Nanobody substitutions against an MbtH domain protein

The target, an MbtH domain protein from Actinomycetes: MSDLVVRLSDTDHPVEVGGPNPTPGEFRRRLTELEYVFIRFPDTVGGTELGVSVDSTSTDLSGADFGSSSGVVHVEGTLTLDFEDVRCVADIDLATLRGRGRLVVVAGSRPVA

The starting nanobody, numbered sequentially along its chain: QVQLVESGGGSVQAGGSLRLSCAASGKLSNFHAIGWFRQAPGKEREGVAALYPKAGVTYYADSVKGRFTVSLDNAKNTVYLQMNSLKPEDTALYYCAASRDGLVAGLKPEYYNYWGQGTQVTVSA

Here is the predicted structure of the unmutated complex.
């Protein structure tokens, strides 16, 4: 298991919405229309930005009002990082586009080397 | 197993245009990132342009911004690099690369997992 995967999965970290033009509107479009979002972990050296395929069944928008850019989005999704299949779980405050999140390692995802 | 094959390289005078193509054995729209890189003799490989097909975003090196355009044709499963206003400094071996890893690396070649063999672009003064 890579050091980056271990670090980002061991505890909650500050996160922020990433990608170009990180506005609440663009975040909504990526989250709901594309089902693909960028989540950044700024507390690693140089920061770590991840592209996350949204799991719409586990993602919860009920706490958010995109019209007023308020409330909290619960985002869950999947990605591969350093040959590990992981989930990304984050709670994002729409007013700031920041929050807290972590990775969760999916059992049996890492190939035996 | 994904294979990438570049084409469209050649010789052109400064100010001219070329379009590079990259064909793949796997569906390009399923990759996290697809990028174009180049390496001139005696220099390190550098990023030129990248496309994130799932997010619909692109990145360009400052040296090519406004002159080069990366695009994906899903029907032909081909990514293109349109190179306009070519300069002698653009002379290099051009590589297509792709990544399935979710790390957003932009134009950093060390984070791309699949590479073509390259196509030569030569721009004469």
């Amino acid at each position: 298991m890579s050091d980056l995967v271990v670090r980002l999965s061991d505890t909650d970290h500050p996160v922020e919405v990433g990608g170009p033009n990180p506005t609440p509107g663009e975040f909504r479009r990526r989250l709901t229309e594309l089902e693909y979002v960028f989540i950044r972990f700024p507390d690693t050296v140089g920061g770590t930005e991840l592209g996350v395929s949204v799991d719409s069944t586990s993602t919860d928008l009920s706490g958010a009002d995109f019209g007023s850019s308020s409330g909290v989005v619960h985002v869950e999704g999947t990605l591969t990082l350093d040959f590990e299949d992981v989930r990304c779980v984050a709670d994002i405050d729409l007013a700031t586009l920041r929050g807290r999140g972590r990775l969760v390692v999916v059992a049996g995802s890492r190939p035996v080397a | 197993q994904v294979q990438l094959v570049e084409s469209g390289g050649g010789s052109v005078q400064a100010g001219g245009s070329l379009r590079l193509s990259c064909a793949a054995s796997g569906k390009l729209s399923n990759f996290h990132a697809i990028g174009w890189f180049r390496q001139a003799p005696g220099k390190e490989r550098e990023g030129v342009a990248a496309l994130y097909p799932k997010a619909g975003v692109t990145y360009y090196a400052d040296s090519v911004k406004g002159r080069f355009t990366v695009s994906l044709d899903n029907a032909k499963n081909t990514v293109y690099l349109q190179m306009n206003s070519l300069k002698p400094e653009d002379t290099a071996l051009y590589y297509c690369a792709a990544s399935r890893d979710g790390l957003v690396a932009g134009l950093k070649p060390e984070y791309y997992n699949y590479w073509g063999q390259g196509t030569q672009v030569t721009v004469s003064a």

All structures and binding changes described here come from a computational model of the interface, and none was measured.

Trial 1. V57I/L103F altered two loops of the starting design, the first reference. V57 in CDR2 lay against target P20, while L103 in CDR3 only grazed target T48, E49, L50 and L81. The pair was predicted to be severely damaging, and the model could no longer place the nanobody with confidence. Both substitutions added bulk, so crowding was possible, but neither could be blamed individually.

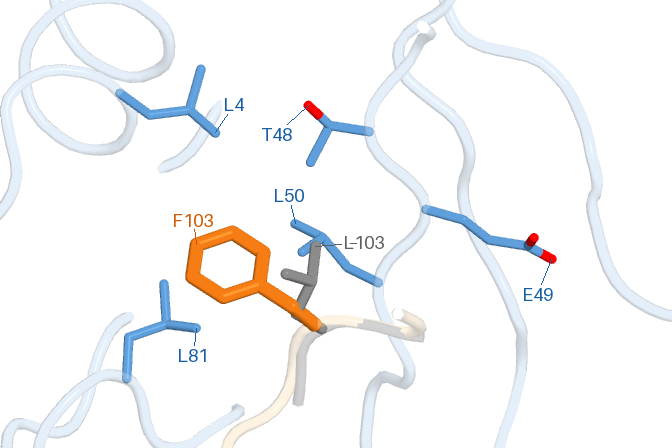
L103F is shown with target L4, T48, E49, L50 and L81, with the old side chain gray, the new one orange and the target's residues blue. Throughout, dashed lines are the polar contacts of just the one model drawn; a bond that most other predictions lack is treated as absent in the text.

Trial 2. Y59S removed an aromatic ring from CDR2 that brushed the target loop at G19 and P20. The variant underperformed in silico. Serine made no consistent contact, although the backbone of binder A55 gained a hydrogen bond to target R30. Light as its contact was, the tyrosine may have helped seat this edge of the interface.

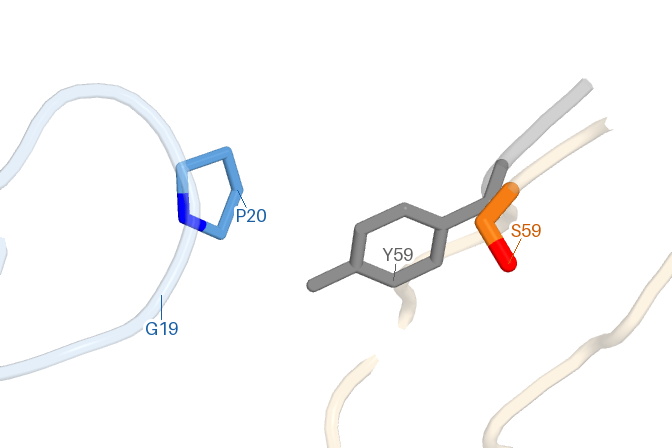
Y59S is shown beside target G19 and P20.

Trial 3. D101G deleted a CDR3 side chain that rested on target L81 and hydrogen-bonded to the backbone of target D82, close to that residue's own negative charge. Binding was predicted to be greatly impaired, and no reliable pose emerged. Any relief from charge repulsion was probably outweighed by the loss of the aspartate's contacts and by a more flexible loop.

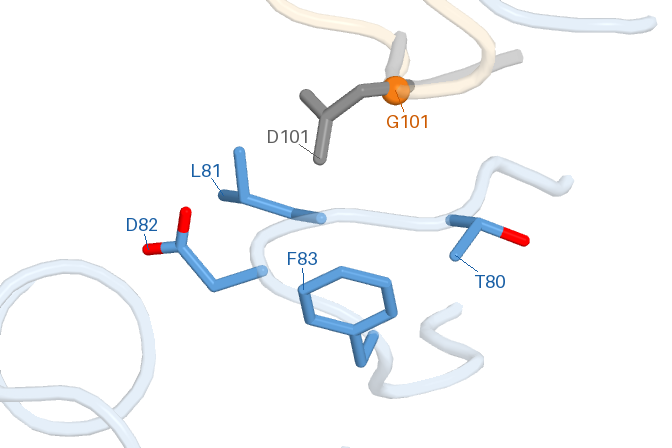
D101G is shown with target T80, L81, D82 and F83.

Trial 4. V104R put a long, charged side chain into CDR3, where valine had packed against target F38, E49 and L50 and formed a main-chain hydrogen bond with E49. By the score it was far inferior. The model found no convincing arrangement of the complex. Although target E49 might seem a natural partner for arginine, the valine's surroundings were largely nonpolar and probably suited neither the length nor the charge.

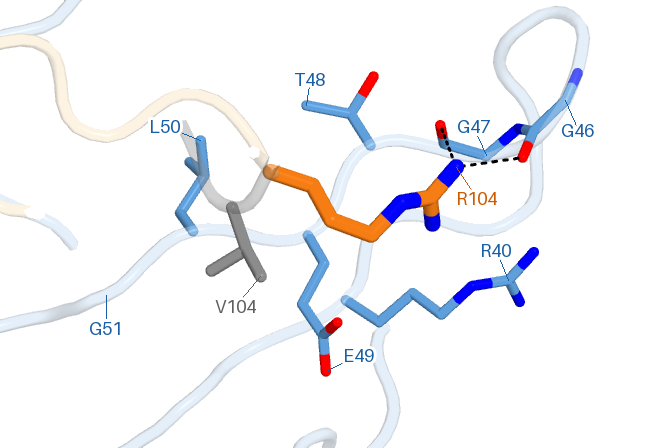
V104R is shown among target R40, T48, E49, L50 and G51.

Trial 5. A55P changed the CDR2 alanine that sat against the aromatic strand residues Y36 and F38 of the target. The substitution was predicted to be advantageous and became the reference. Proline contacted the same rings. Its compact nonpolar ring may have fitted them more closely, and its restricted backbone may have held CDR2 in a suitable shape.

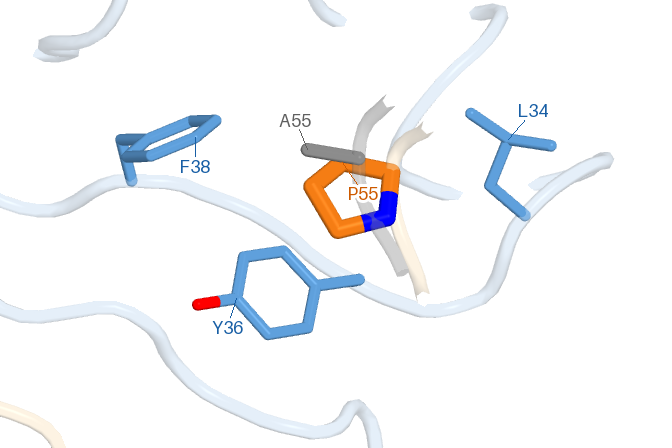
A55P is shown with target L34, Y36 and F38.

Trial 6. K54R/G102N changed the CDR2 lysine lying on target Y36 and the CDR3 glycine whose main chain hydrogen-bonded to that of target G51 and T80. The variant was inferior to the reference by the score. Yet the old contacts survived, R54 added a hydrogen bond to target S53, and N102 packed against target G51 and L79 while bonding to the backbone at G51 and T80. These gains did not explain the result, though either residue might have brought strain or a cost of burying polar atoms.

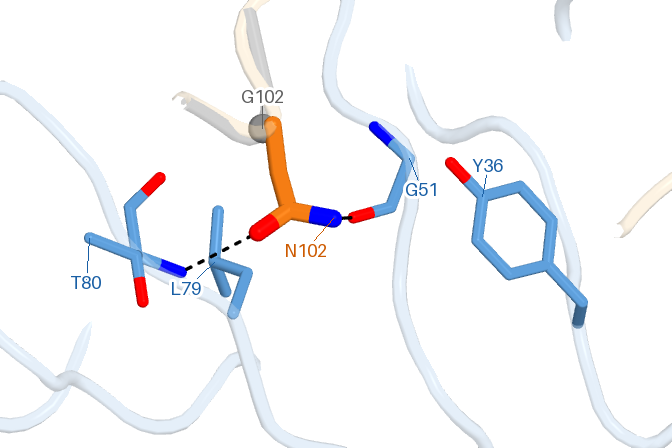
G102N is shown with target Y36, G51, L79 and T80.

Trial 7. H32L/Y59W replaced the CDR1 histidine, which both hydrogen-bonded to and packed against target Y36, and the tyrosine that skimmed target G19, P20 and F38. Together they were predicted to impair binding severely. L32 still lay against Y36 but lost the hydrogen bond, W59 had no lasting contact, and binder Y52 came to rest on target F38. The missing bond was a plausible cause, but the tryptophan could also have contributed.

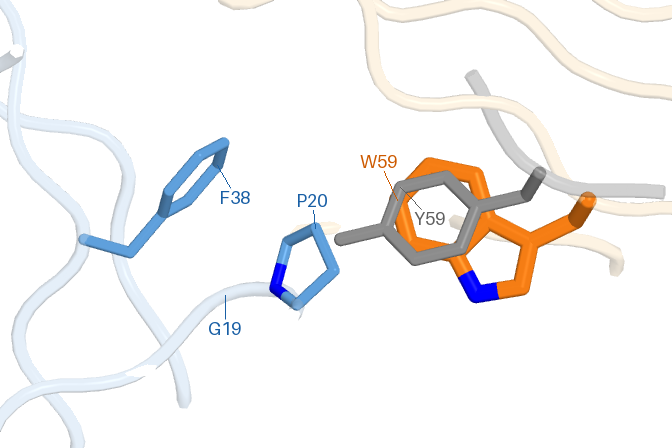
Y59W is shown near target G19, P20 and F38.

Trial 8. D101T put a small, neutral, polar residue in place of the aspartate that contacted target L81 and the D82 backbone. It underperformed by a wide margin in silico. Threonine made only glancing contact with target T80, L81 and D82, and the hydrogen bond was gone. As with glycine, the aspartate's fit seemed to matter more than the nearby like charge.

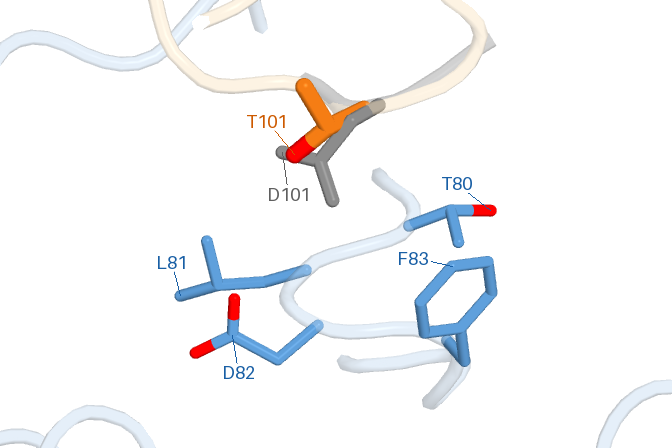
D101T is shown with target T80, L81, D82 and F83.

Trial 9. V104I lengthened by one carbon the valine lying against target F38, E49 and L50. This was predicted to improve binding, and the new reference carried A55P/V104I. Isoleucine kept the packing and the main-chain bond to target E49, and also reached target G51. It probably filled a little spare room while preserving the beta branch, which favors an extended backbone suited to pairing with a strand.

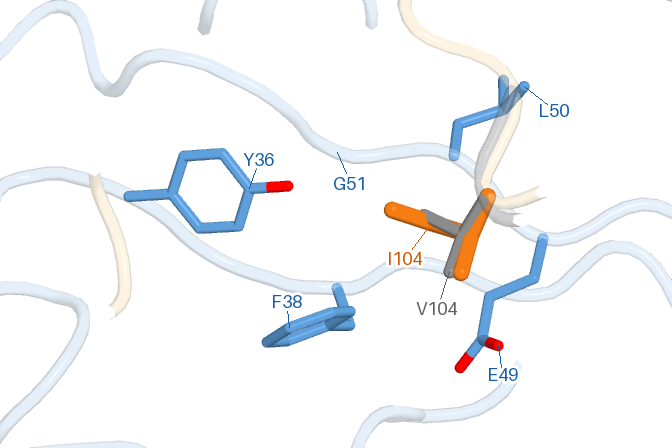
V104I is shown against target Y36, F38, E49, L50 and G51.

Trial 10. I104F introduced an aromatic ring where isoleucine contacted target F38 and the strand from E49 to G51. The substitution was predicted to be highly damaging, leaving the binding mode uncertain. A site that accepted one more carbon apparently could not accommodate a broad, rigid ring, even a hydrophobic one.

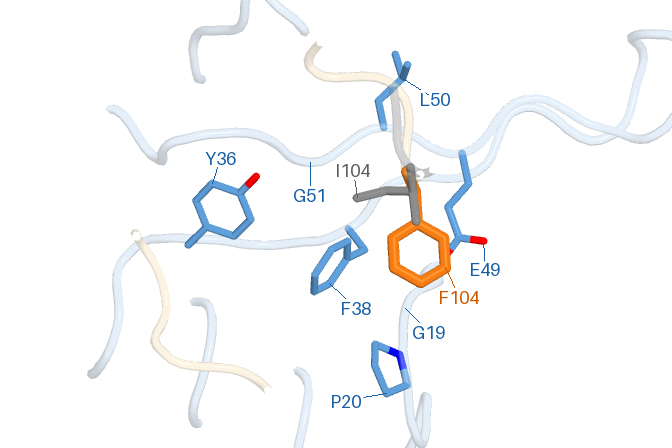
I104F is shown with nearby target residues including F38, E49, L50 and G51.

Trial 11. P55L exchanged the proline on target Y36 and F38 for a larger, more flexible aliphatic residue. The variant was far inferior by the score and could not be docked with any certainty. Since alanine and proline had both fitted, leucine was probably too long for the space against these rings.

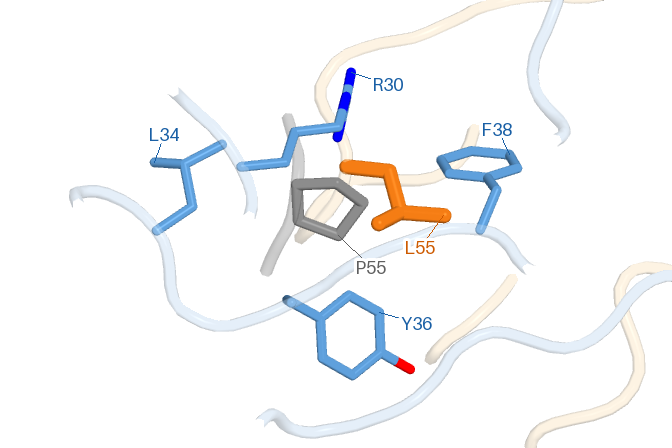
P55L is shown with target R30, L34, Y36 and F38.

Trial 12. I104L kept the size of the side chain touching target F38, E49, L50 and G51 but moved its branch point outward. Binding was predicted to be strongly impaired. Leucine retained the main-chain bond and most of the packing, losing the contact with target G51. Valine had also lacked that contact, so the size of the penalty pointed more toward shape, with a preference for branching at the beta carbon.

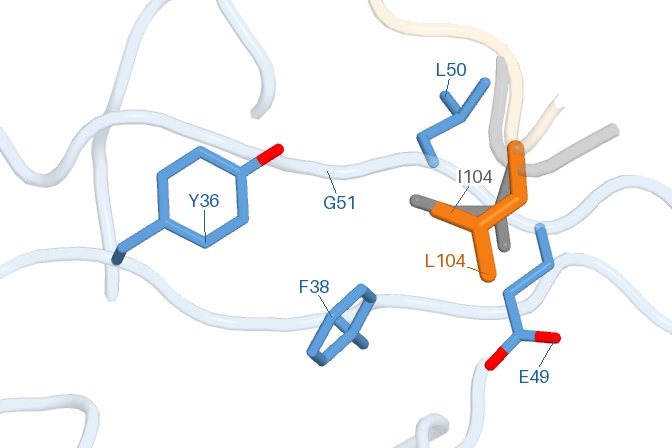
I104L is shown against target Y36, F38, E49, L50 and G51.

Trial 13. K54Y/I104V replaced the lysine on target Y36 and returned the isoleucine on target F38 and E49 to G51 to valine. The combination greatly underperformed the reference in silico, and no trustworthy pose remained. The reversion presumably gave up the gain of trial 9, but valine had supported a defined complex before. That implicated the tyrosine, whose ring may not have fitted where the flexible lysine had lain.

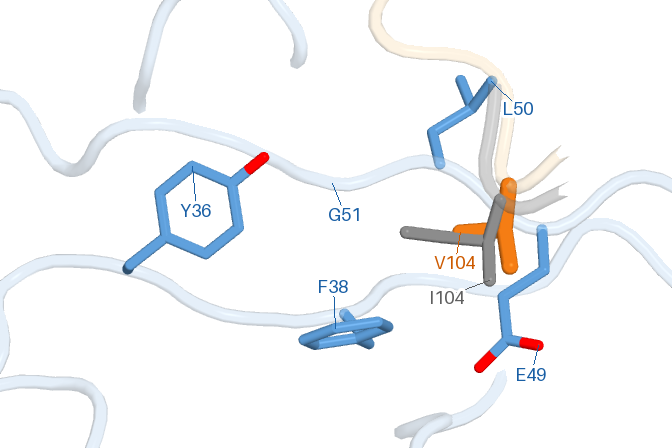
I104V is shown with target Y36, F38, E49, L50 and G51.

Trial 14. L103Y placed an aromatic residue at the CDR3 position that only lightly touched target T48, E49, L50 and L81. It was predicted to be tolerated, with no clear change, and the reference kept its leucine. Tyrosine packed against target L4, T48 and L81 without evident benefit. There was apparently room for a ring here, which cast doubt on bulk at 103 as the explanation for trial 1.

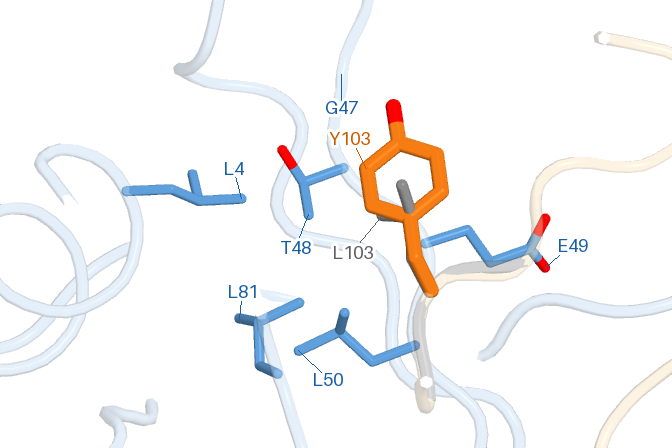
L103Y is shown with target L4, T48, E49, L50 and L81.

Trial 15. D101R reversed the charge of the aspartate that lay on target L81 and bonded to the backbone of the acidic target D82. The prediction was that binding would be badly impaired, and the model did not settle on a dependable pose. A salt bridge might have been expected, but arginine is much longer and its side chain cannot accept a hydrogen bond as aspartate does. Local geometry again seemed to outweigh charge.

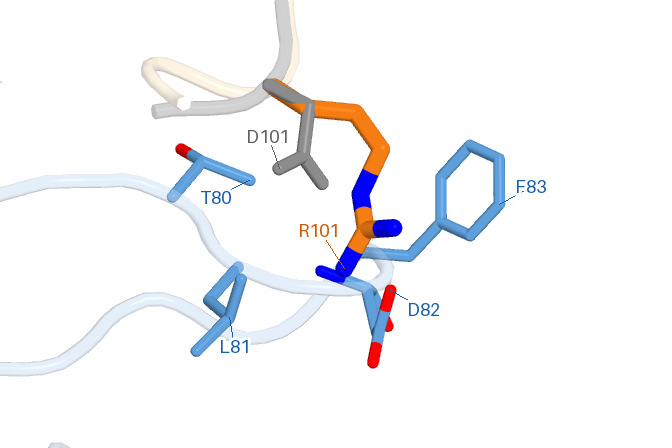
D101R is shown laid onto the earlier design's pose, with target T80, L81, D82 and F83.

Trial 16. L103N substituted a polar amide for the leucine at the fringe of target T48, E49, L50 and L81. The score placed it far below the reference. Asparagine only skimmed target E49, L50, G51 and T80, and the nanobody shifted. Binder Y52 gained packing on target F38, and binder Y59 on target G19 and P20, but P55 left F38 and D101 lost its hold on target L81 and D82. Given that tyrosine was tolerated, a sizeable nonpolar surface at 103 probably helped keep CDR3 in register.

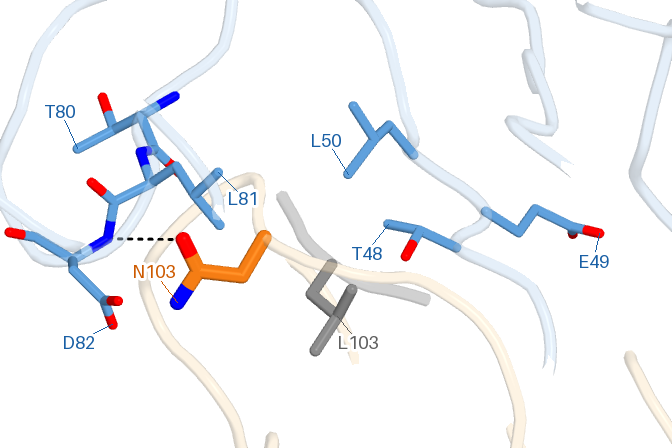
L103N is shown with target T48, E49, L50, T80, L81 and D82.

Trial 17. H32I replaced the histidine that packed against target Y36 and hydrogen-bonded to it, this time as a lone substitution. It was predicted to be very damaging. Isoleucine lost the bond and made only marginal contact with the tyrosine. Consistent with the leucine in trial 7, this suggested that Y36 was better served here by a polar ring than by an aliphatic group.

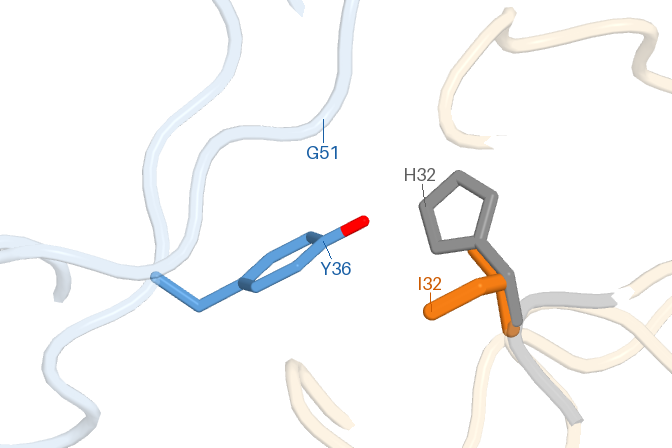
H32I is shown with target Y36 and G51.

Trial 18. S99T/E110D made conservative changes at two CDR3 positions, neither of which had persistent contact with the target. The variant outperformed the reference in silico and replaced it. The new residues also stayed clear of the target, so contacts did not account for the gain. An effect on the conformation of CDR3 was conceivable, but it could not be assigned to either substitution.

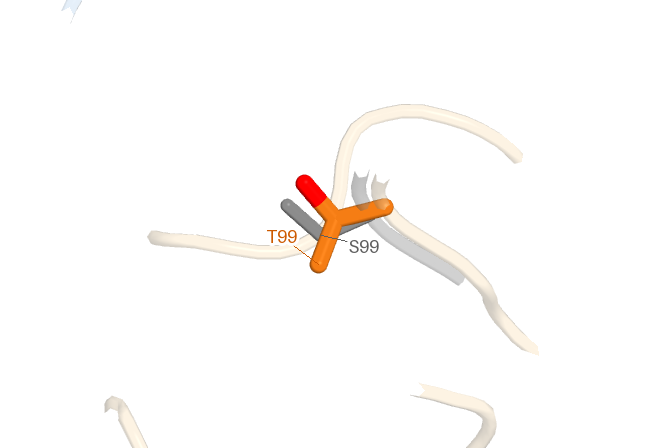
S99T is shown with no target residue close enough to be drawn.

Trial 19. Y52R/G102T changed a CDR2 tyrosine in slight contact with target Y36 and the glycine paired with the main chain of target G51 and T80. The pair was far inferior by the score, and the placement of the nanobody became unreliable. A branched side chain at 102 might have obstructed the close backbone approach, or arginine might have disturbed CDR2. The trial did not separate these possibilities.

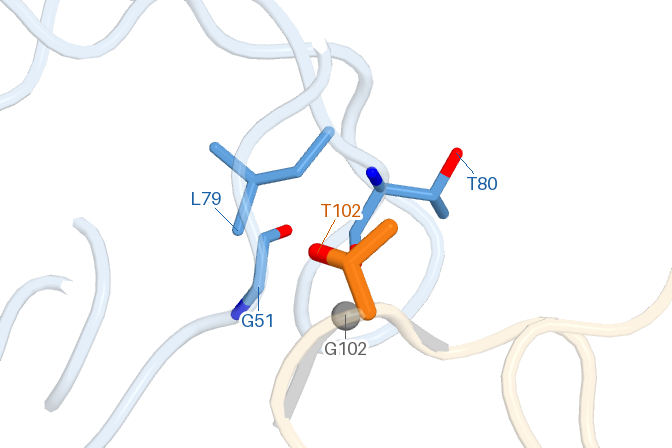
G102T is shown laid onto the earlier design's pose, with target G51, L79 and T80.

The best design was that of trial 18, carrying A55P/S99T/V104I/E110D. It was far superior to the starting nanobody by the score, and its interface was predicted with confidence.

Its sequence: QVQLVESGGGSVQAGGSLRLSCAASGKLSNFHAIGWFRQAPGKEREGVAALYPKPGVTYYADSVKGRFTVSLDNAKNTVYLQMNSLKPEDTALYYCAATRDGLIAGLKPDYYNYWGQGTQVTVSA

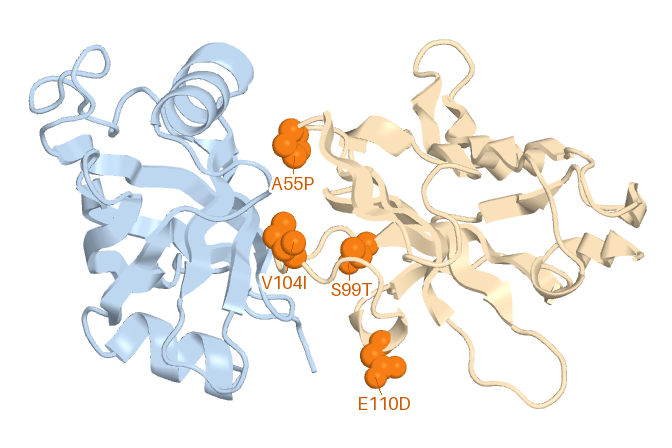
The whole final complex is shown with the target pale blue, the binder pale orange and the side chains that differ from the start as orange spheres.

The predictions favored a binder that paired its CDR3 backbone with the target's strands, through G102 at target G51 and T80 and through residue 104 at target E49. Position 104 called for a beta-branched hydrophobic residue, with isoleucine ahead of valine, while leucine, phenylalanine and arginine were strongly disfavored. At 103, leucine or tyrosine served and asparagine did not. Aspartate was preferred at 101, against target L81 and the D82 backbone, despite the like charge. Glycine remained the safest choice at 102, although its replacements were tested only in pairs.

On the target's aromatic patch, the predictions favored histidine at binder position 32 to hydrogen-bond with Y36, and a compact residue at 55, best of all proline, against Y36 and F38. They supported keeping binder K54 on target Y36, V57 on target P20 and F38, and Y59 near the target's G19–P20 loop, though only Y59 of these was changed in isolation. T99 and D110 were favored as a pair, away from the interface. The changes to avoid were large side chains at the close-fitting positions 55 and 104, loss of the hydrogen bonds from 32 and 101, and arginines placed on charge complementarity alone.